Antibody Fv designs against a DUF2283 protein

The target is a bacterial DUF2283 domain-containing protein.

Target sequence: MKVHFDEKLDALYFHLDDSKIVESEEIQPGIIFDFNDQNQVVGIEIIQVRTRIPHANFKKIELEVS

Starting Fv, numbered sequentially along each chain: VH: QVQLVESGGGLVQPGGSLRLSCAASGFTFSKKLMSWVRQAPGKGLEWVSAISGLAGAPYYADSVKGRFTISRDNSKNTLYLQMNSLRAEDTAVYYCARNKNMSLLSVDFDVWGQGTLVTVSS VL: QSALTQPASVSGSPGQSITISCTGTSSDIGAGDYVSWYQQHPGKAPKLMIYGVDDRPSGVSNRFSGSKSGNTASLTISGLQAGDEADYYCSSGTFGGELAVFGTGTKVEIK

Modelled complex:
Amino acid sequence: MKVHFDEKLDALYFHLDDSKIVESEEIQPGIIFDFNDQNQVVGIEIIQVRTRIPHANFKKIELEVS
Amino acid sequence: QVQLVESGGGLVQPGGSLRLSCAASGFTFSKKLMSWVRQAPGKGLEWVSAISGLAGAPYYADSVKGRFTISRDNSKNTLYLQMNSLRAEDTAVYYCARNKNMSLLSVDFDVWGQGTLVTVSS
Amino acid sequence: QSALTQPASVSGSPGQSITISCTGTSSDIGAGDYVSWYQQHPGKAPKLMIYGVDDRPSGVSNRFSGSKSGNTASLTISGLQAGDEADYYCSSGTFGGELAVFGTGTKVEIK
Repeated sequence: MKVHFDEKLDALYFHLDDSKIVESEEIQPGIIFDFNDQNQVVGIEIIQVRTRIPHANFKKIELEVS
Repeated sequence: QVQLVESGGGLVQPGGSLRLSCAASGFTFSKKLMSWVRQAPGKGLEWVSAISGLAGAPYYADSVKGRFTISRDNSKNTLYLQMNSLRAEDTAVYYCARNKNMSLLSVDFDVWGQGTLVTVSS
Repeated sequence: QSALTQPASVSGSPGQSITISCTGTSSDIGAGDYVSWYQQHPGKAPKLMIYGVDDRPSGVSNRFSGSKSGNTASLTISGLQAGDEADYYCSSGTFGGELAVFGTGTKVEIK
């Protein structure tokens, strides 16, 4: 899983799978799902991130596995 | 049956204003990123602006920031471009385009309108 | 805010294969898998021919293929036909505040 934050676009991208994106839809305000040809979610994009998480530090991301 | 139809082009003097409209049909408009792309006579394509479907987040090319305002009315399936402080270099055919994807890795224009001509001339 | 670089024209004979190049930078073409190609006949709107570097939309002939290496994408048209005479534009997303940048355009001529 890859996470990318674009500071200029104020967008956060979660790459969940390597299969090709064939369709994208904004399913809720500022939340975009990217779908493959099997209608599976392979990416999630969050826009207007600073409005949602105004003090977040996107230079540090921590993954915790239980 | 997916269709985009632009309107509102015309002749305008430098410094003037013009509002373009794009009527969309045949798809769920509110779920799609929509763009304006322009083409000056005899020249190539230039991306101008885009707006997200639900959040309405606008994006602009540097050449139009501060002068153009993109908007949408999802209840009317209509995309707009308000163009102010027009310059001769804004003369172009303006296309409404649907983006297939809005991903940092995938920006495509899968449906296009016929275009509307904007001429900025003294 | 440079356009992607394409040759001004490419020509070929009927039945031949031709390749159109599209050169950018590590911040656009080199950054990912989002190169697309558009065909435009005179007086018409562009038509999407290739997306995701090498994928064809439904209804686009398999004579059209795409590839990428480093900062250069390529469109290959095999079995060249008269209906392929058109202008061709590449496009890429960018990191840097603009969602998309187009190439300078290539006129394909049949000789």

All structures and binding outcomes here are computed predictions, not measurements.

We begin with heavy Leu104 to Lys and light Tyr34 to Arg. Leu104, in CDR-H3, grazes the target's Asp6, Leu9 and Glu45, while Tyr34 has no steady contact. The pair is a predicted gain for binding and becomes the parent. Lys104 packs on target Tyr13 and makes a backbone hydrogen bond to Glu45, and heavy Leu105 settles against target Leu9 and Ala11. Arg34 makes no steady contact, so a better-seated CDR-H3 is the likelier explanation.

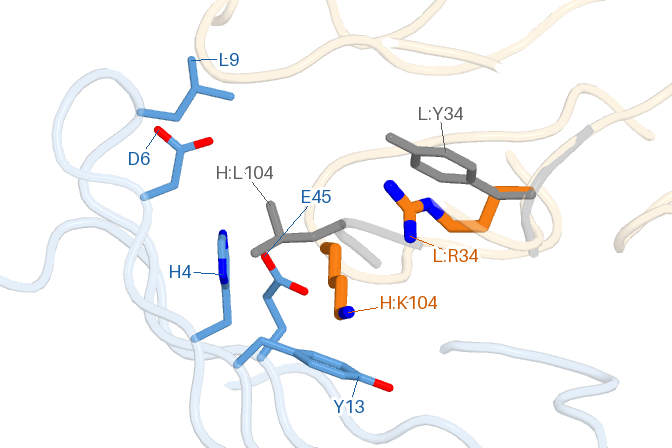
Heavy Leu104 to Lys and light Tyr34 to Arg, old side chains gray and new orange, with target His4, Tyr13 and Glu45 in blue. Each close-up shows one of several predicted models, with close polar atoms joined by dashes; the text counts only contacts that most of the models share.

Next come heavy Asn101 to Asp, light Tyr51 to Phe and light Asp54 to Asn. The old residues respectively bond to target Glu23's backbone, pack on Val22 and salt-bridge Lys20. Were the binder to take these on, we would expect a large loss of binding. All three contacts disappear, along with several neighboring hydrogen bonds. Adding negative charge near target Glu23 while removing Lys20's partner probably hurts.

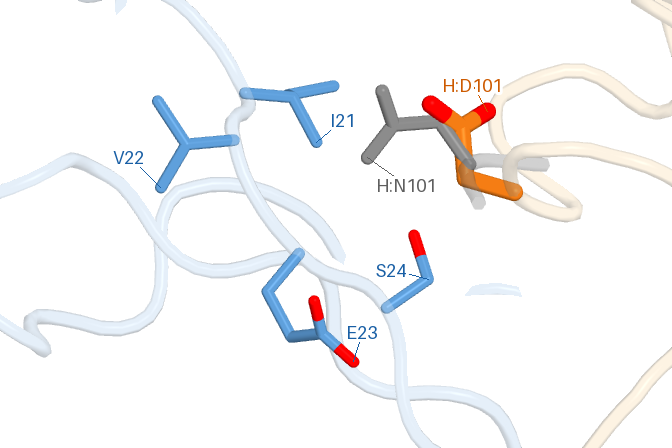
Heavy Asn101 to Asp beside target Ile21 through Ser24.

Now take heavy Lys31 to Asn, Leu54 to Asn and Ala57 to Gln. Lys31 salt-bridges target Glu25 and pairs with Glu26's backbone, Leu54 covers Glu26, Gln28 and Pro29, and Ala57 touches Gln48. The modelled complex is strongly destabilized. Gln57 gains a hydrogen bond to Gln48, but Asn31 disengages and Asn54 packs only on Pro29, apparently loosening the hold on this acidic strand.

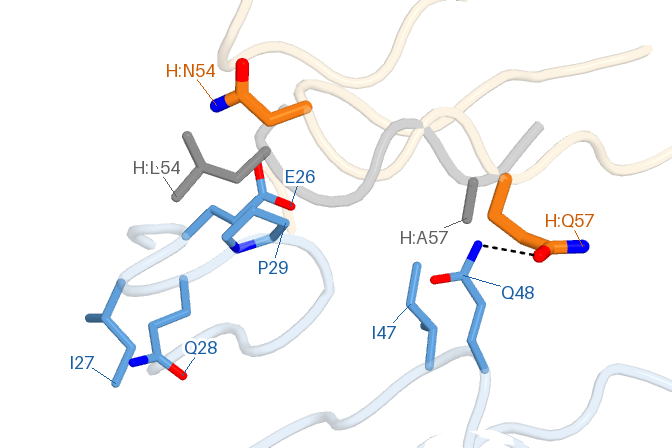
Heavy Leu54 to Asn and Ala57 to Gln near target Glu26, Pro29 and Gln48.

Heavy Ser52 to Pro with Leu54 to Met changes that same CDR-H2 leucine and a serine that brushes target Glu26 and Ile47. This is a large predicted loss for binding. No reliable pose emerges to explain it, though proline could distort the loop.

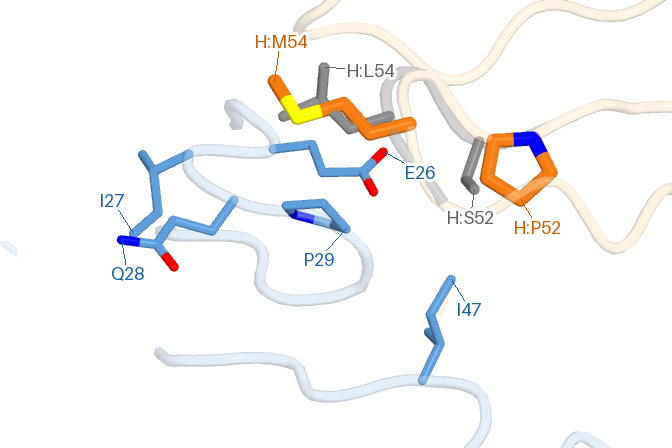
Heavy Ser52 to Pro and Leu54 to Met near target Glu26, Pro29 and Ile47.

The next design has heavy Leu54 to Ile and Ser103 to Lys, where the serine hydrogen-bonds to target Tyr13. With these, predicted binding improves, giving a new parent. Ile54 keeps leucine's contacts, Lys103 packs on target Tyr13 and Ile21, and heavy Leu105 reaches target Ile47. Lysine's long aliphatic stem may suit that surface, though neither edit is tested alone.

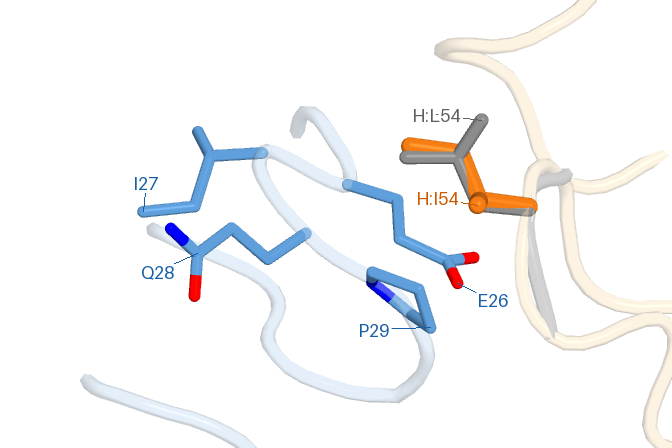
Heavy Leu54 to Ile against target Glu26 through Pro29.

Consider heavy Lys100 to Leu and Met102 to Leu. Lys100 salt-bridges target Glu23 and bonds to the backbones of Val22 and Ser24, while Met102 packs on Ser24, Ile32 and Glu45. The outcome is a less stable computed complex. Leu100 keeps only the Ser24 bond and Leu102 keeps methionine's contacts, so either the lost polar links or a subtler misfit could be responsible.

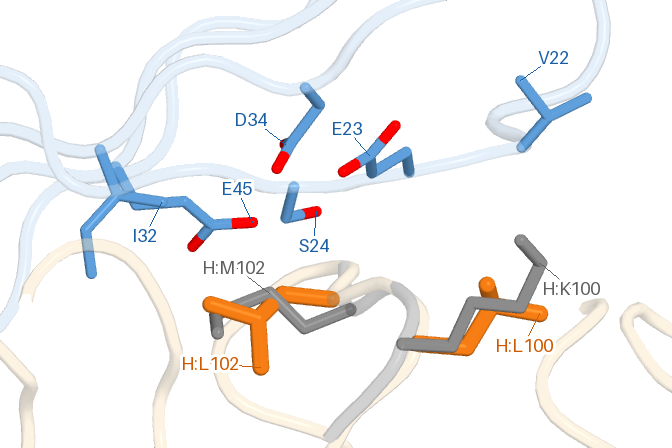
Heavy Lys100 to Leu and Met102 to Leu near target Glu23, Ser24 and Ile32.

Heavy Ser52 to Lys and Lys104 to Tyr replace the lightly touching serine and a lysine now packed on target His4 and Tyr13. They are a large loss for predicted binding. Without a trustworthy pose, crowding at either site is only a guess.

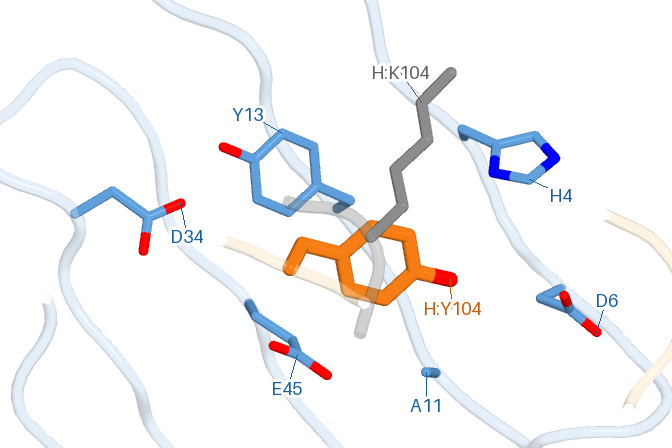
Heavy Lys104 to Tyr near target His4, Tyr13 and Glu45.

Heavy Lys100 to Leu returns, with heavy Asn101 to Thr and light Phe95 to Leu. Asn101 lies along target Ile21, Val22 and Glu23, and Phe95 has no steady contact. The expected result is improved binding, and this becomes the parent. Leu100 again keeps just the Ser24 bond, Thr101 packs on Ile21 and Val22, and Leu95 stays clear. Threonine's methyl may suit that hydrophobic pair. Lys100's salt bridge looks dispensable, which shifts suspicion for the earlier loss toward Leu102.

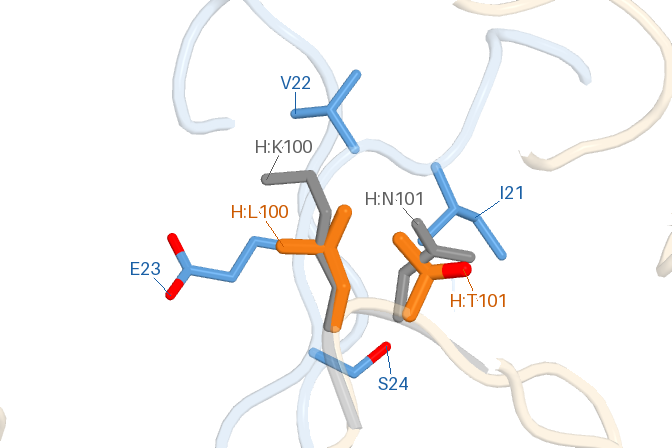
Heavy Lys100 to Leu and Asn101 to Thr along target Ile21 through Ser24.

Then come heavy Met102 to Phe, heavy Lys103 to Ser and light Thr94 to Gly. The heavy residues cover the target around Ile32 and Tyr13, and Thr94 has no steady contact. The predicted complex is destabilized. Phe102 trades packing on Ser24 for Ile47, and Ser103 bonds to Tyr13 and Asp34 but leaves Ile21. Heavy Tyr59, Thr101 and Leu105 each lose a hydrophobic contact, which perhaps outweighs the new bonds.

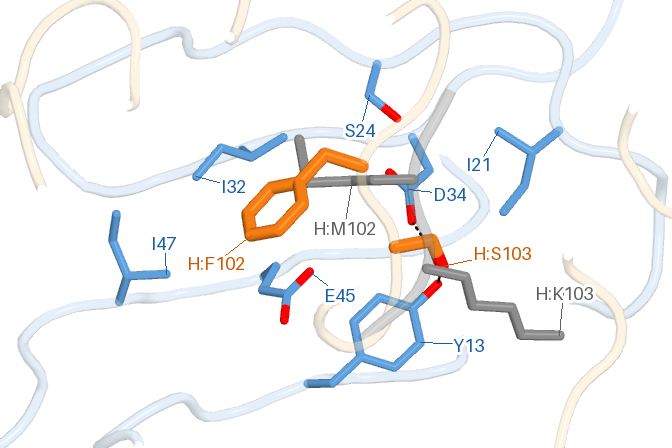
Heavy Met102 to Phe and Lys103 to Ser near target Tyr13, Ile32 and Asp34.

Heavy Ser52 to Arg and Ile54 to Leu are joined by light Asp55 to Tyr. Ser52 still brushes the target, Ile54 covers its Glu26, Gln28 and Pro29, and Asp55 skims Lys20 and Ile21. This is a large computed loss for binding. Arg52 salt-bridges target Glu45 and Tyr55 packs on Lys20, but heavy Met102 loses Glu45 and heavy Ala57 loses Gln48. Leu54 served in earlier parents, so the added bulk elsewhere is more suspect.

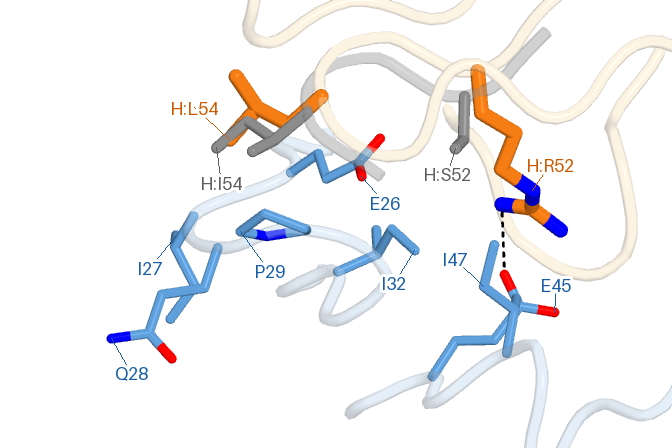
Heavy Ser52 to Arg and Ile54 to Leu near target Glu26, Glu45 and Ile47.

Heavy Met102 to Tyr and light Leu95 to Pro alter the methionine on target Ser24, Ile32 and Glu45 and a leucine with no steady contact. Adopting them would sharply reduce predicted binding. Tyr102 no longer packs on Glu45, and heavy Leu105 loses its backbone bond there. The ring may fit poorly, or proline may reshape CDR-L3.

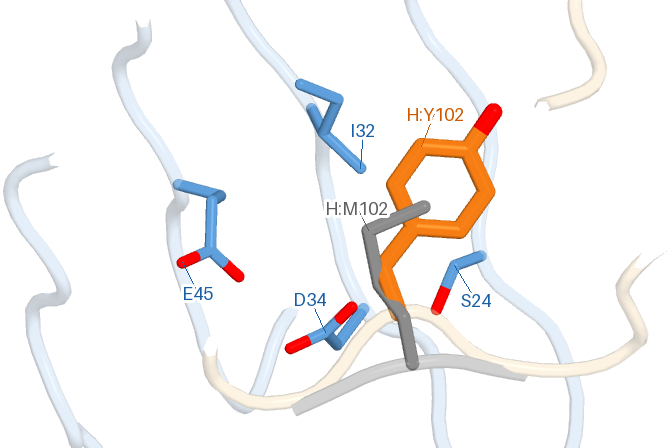
Heavy Met102 to Tyr near target Ser24, Ile32 and Glu45.

Take heavy Leu105 to Val and light Tyr51 to His. Leu105 spans target Leu9, Ala11 and Ile47, and Tyr51, a framework residue, rests on Val22. The modelled complex becomes less stable. Val105 packs only on Leu9 and His51 merely grazes Ile21, suggesting both are too small for these hydrophobic patches.

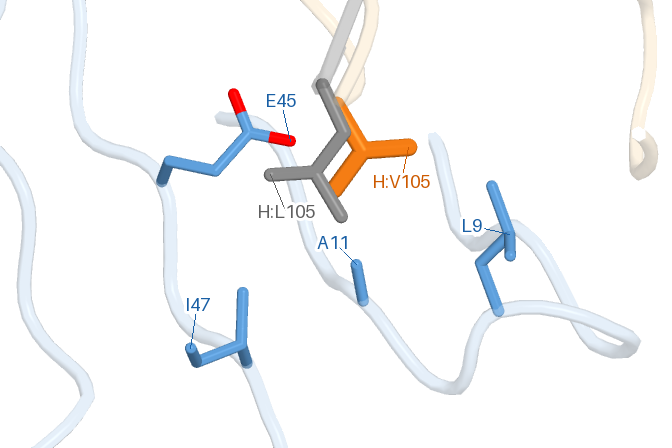
Heavy Leu105 to Val near target Leu9, Ala11 and Ile47.

Light Gly52 to Thr and Asp55 to Ser change two CDR-L2 residues that skim target Lys20. They are roughly binding-neutral in the prediction, and the parent stays. Thr52 adds a backbone hydrogen bond to Lys20 and Ser55 remains marginal, so this rim seems tolerant of small polar residues.

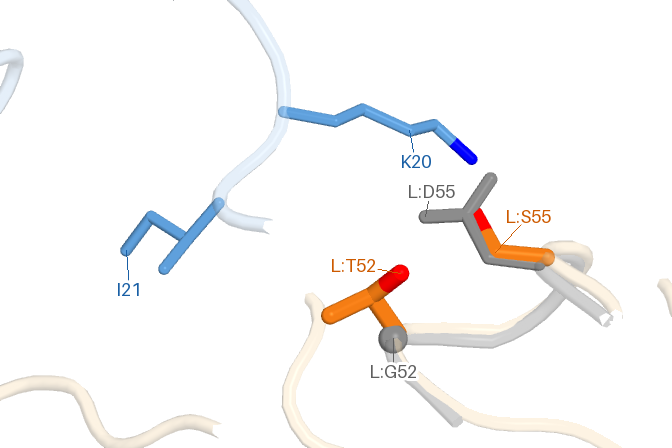
Light Gly52 to Thr and Asp55 to Ser beside target Lys20 and Ile21.

Heavy Leu105 to Tyr and light Leu99 to Trp replace two leucines that both pack on target Leu9. We would expect this design to bind far more weakly. Neither ring finds a steady contact, and heavy Lys32 loses its salt bridge to target Glu23, as though the bulk displaces the binder.

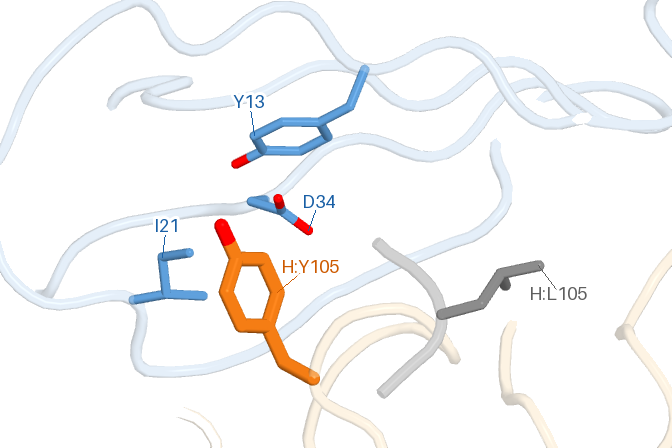
Heavy Leu105 to Tyr with target Tyr13, Ile21 and Asp34, the old binder laid onto the new pose.

Heavy Leu105 to Tyr is also paired with light Gly52 to Pro, at the glycine beside target Lys20. The computed complex is greatly destabilized. Tyr105 only brushes target His4 and Asp6, giving up leucine's packing and its bond to Glu45, and Pro52 has no steady contact. Two similar results implicate tyrosine, though neither isolates it.

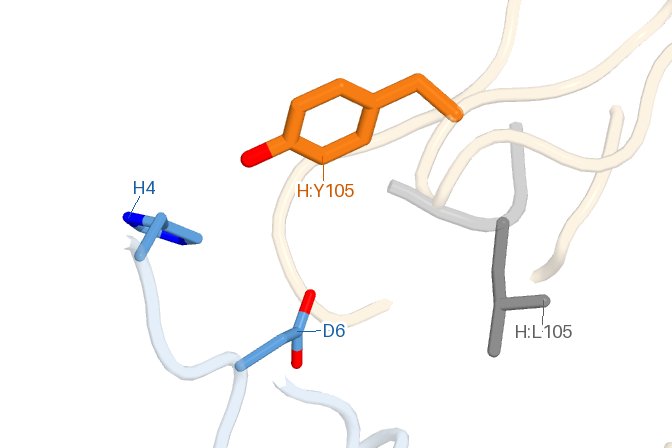
Heavy Leu105 to Tyr with target His4 and Asp6, the old binder laid onto the new pose.

The best design is the current parent, predicted to bind far better than the start, with a confidently modelled interface. It carries heavy Ile54, Leu100, Thr101, Lys103 and Lys104, and light Arg34 and Leu95.

Its sequence: VH: QVQLVESGGGLVQPGGSLRLSCAASGFTFSKKLMSWVRQAPGKGLEWVSAISGIAGAPYYADSVKGRFTISRDNSKNTLYLQMNSLRAEDTAVYYCARNLTMKKLSVDFDVWGQGTLVTVSS VL: QSALTQPASVSGSPGQSITISCTGTSSDIGAGDRVSWYQQHPGKAPKLMIYGVDDRPSGVSNRFSGSKSGNTASLTISGLQAGDEADYYCSSGTLGGELAVFGTGTKVEIK

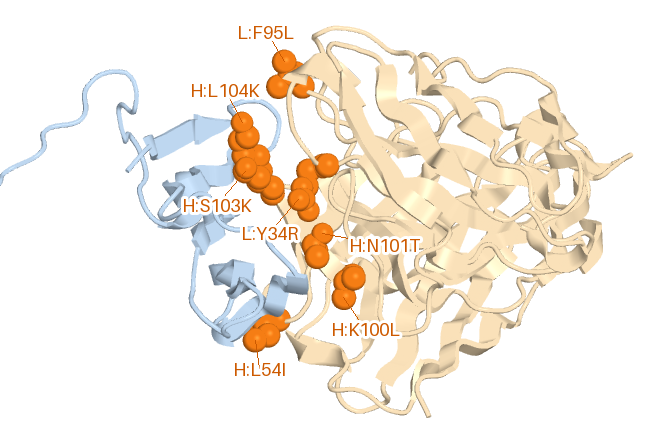
The final complex, target pale blue and binder pale orange, with side chains that differ from the start as orange spheres.

The predictions favor a binder that hydrogen-bonds through its backbone to target Ser24, Glu26 and Glu45. Heavy Lys31 and Lys32 supply positive charge for target Glu25 and Glu23, and light Asp54 answers target Lys20. The rest is largely packing: a branched aliphatic at heavy 54 on target Pro29, heavy Thr101 and light Tyr51 on target Val22, flexible heavy Met102 on target Ile32, long heavy lysines at 103 and 104 over target Tyr13, and heavy Leu105 and light Leu99 on target Leu9.

With the caveat that every edit came in combination, the predictions argue against proline or long side chains at heavy 52, an acid at heavy 101, replacing heavy Met102, aromatics at heavy 104 or 105, and shortening heavy Leu105. A new salt bridge or hydrogen bond does not appear to pay for disturbed packing.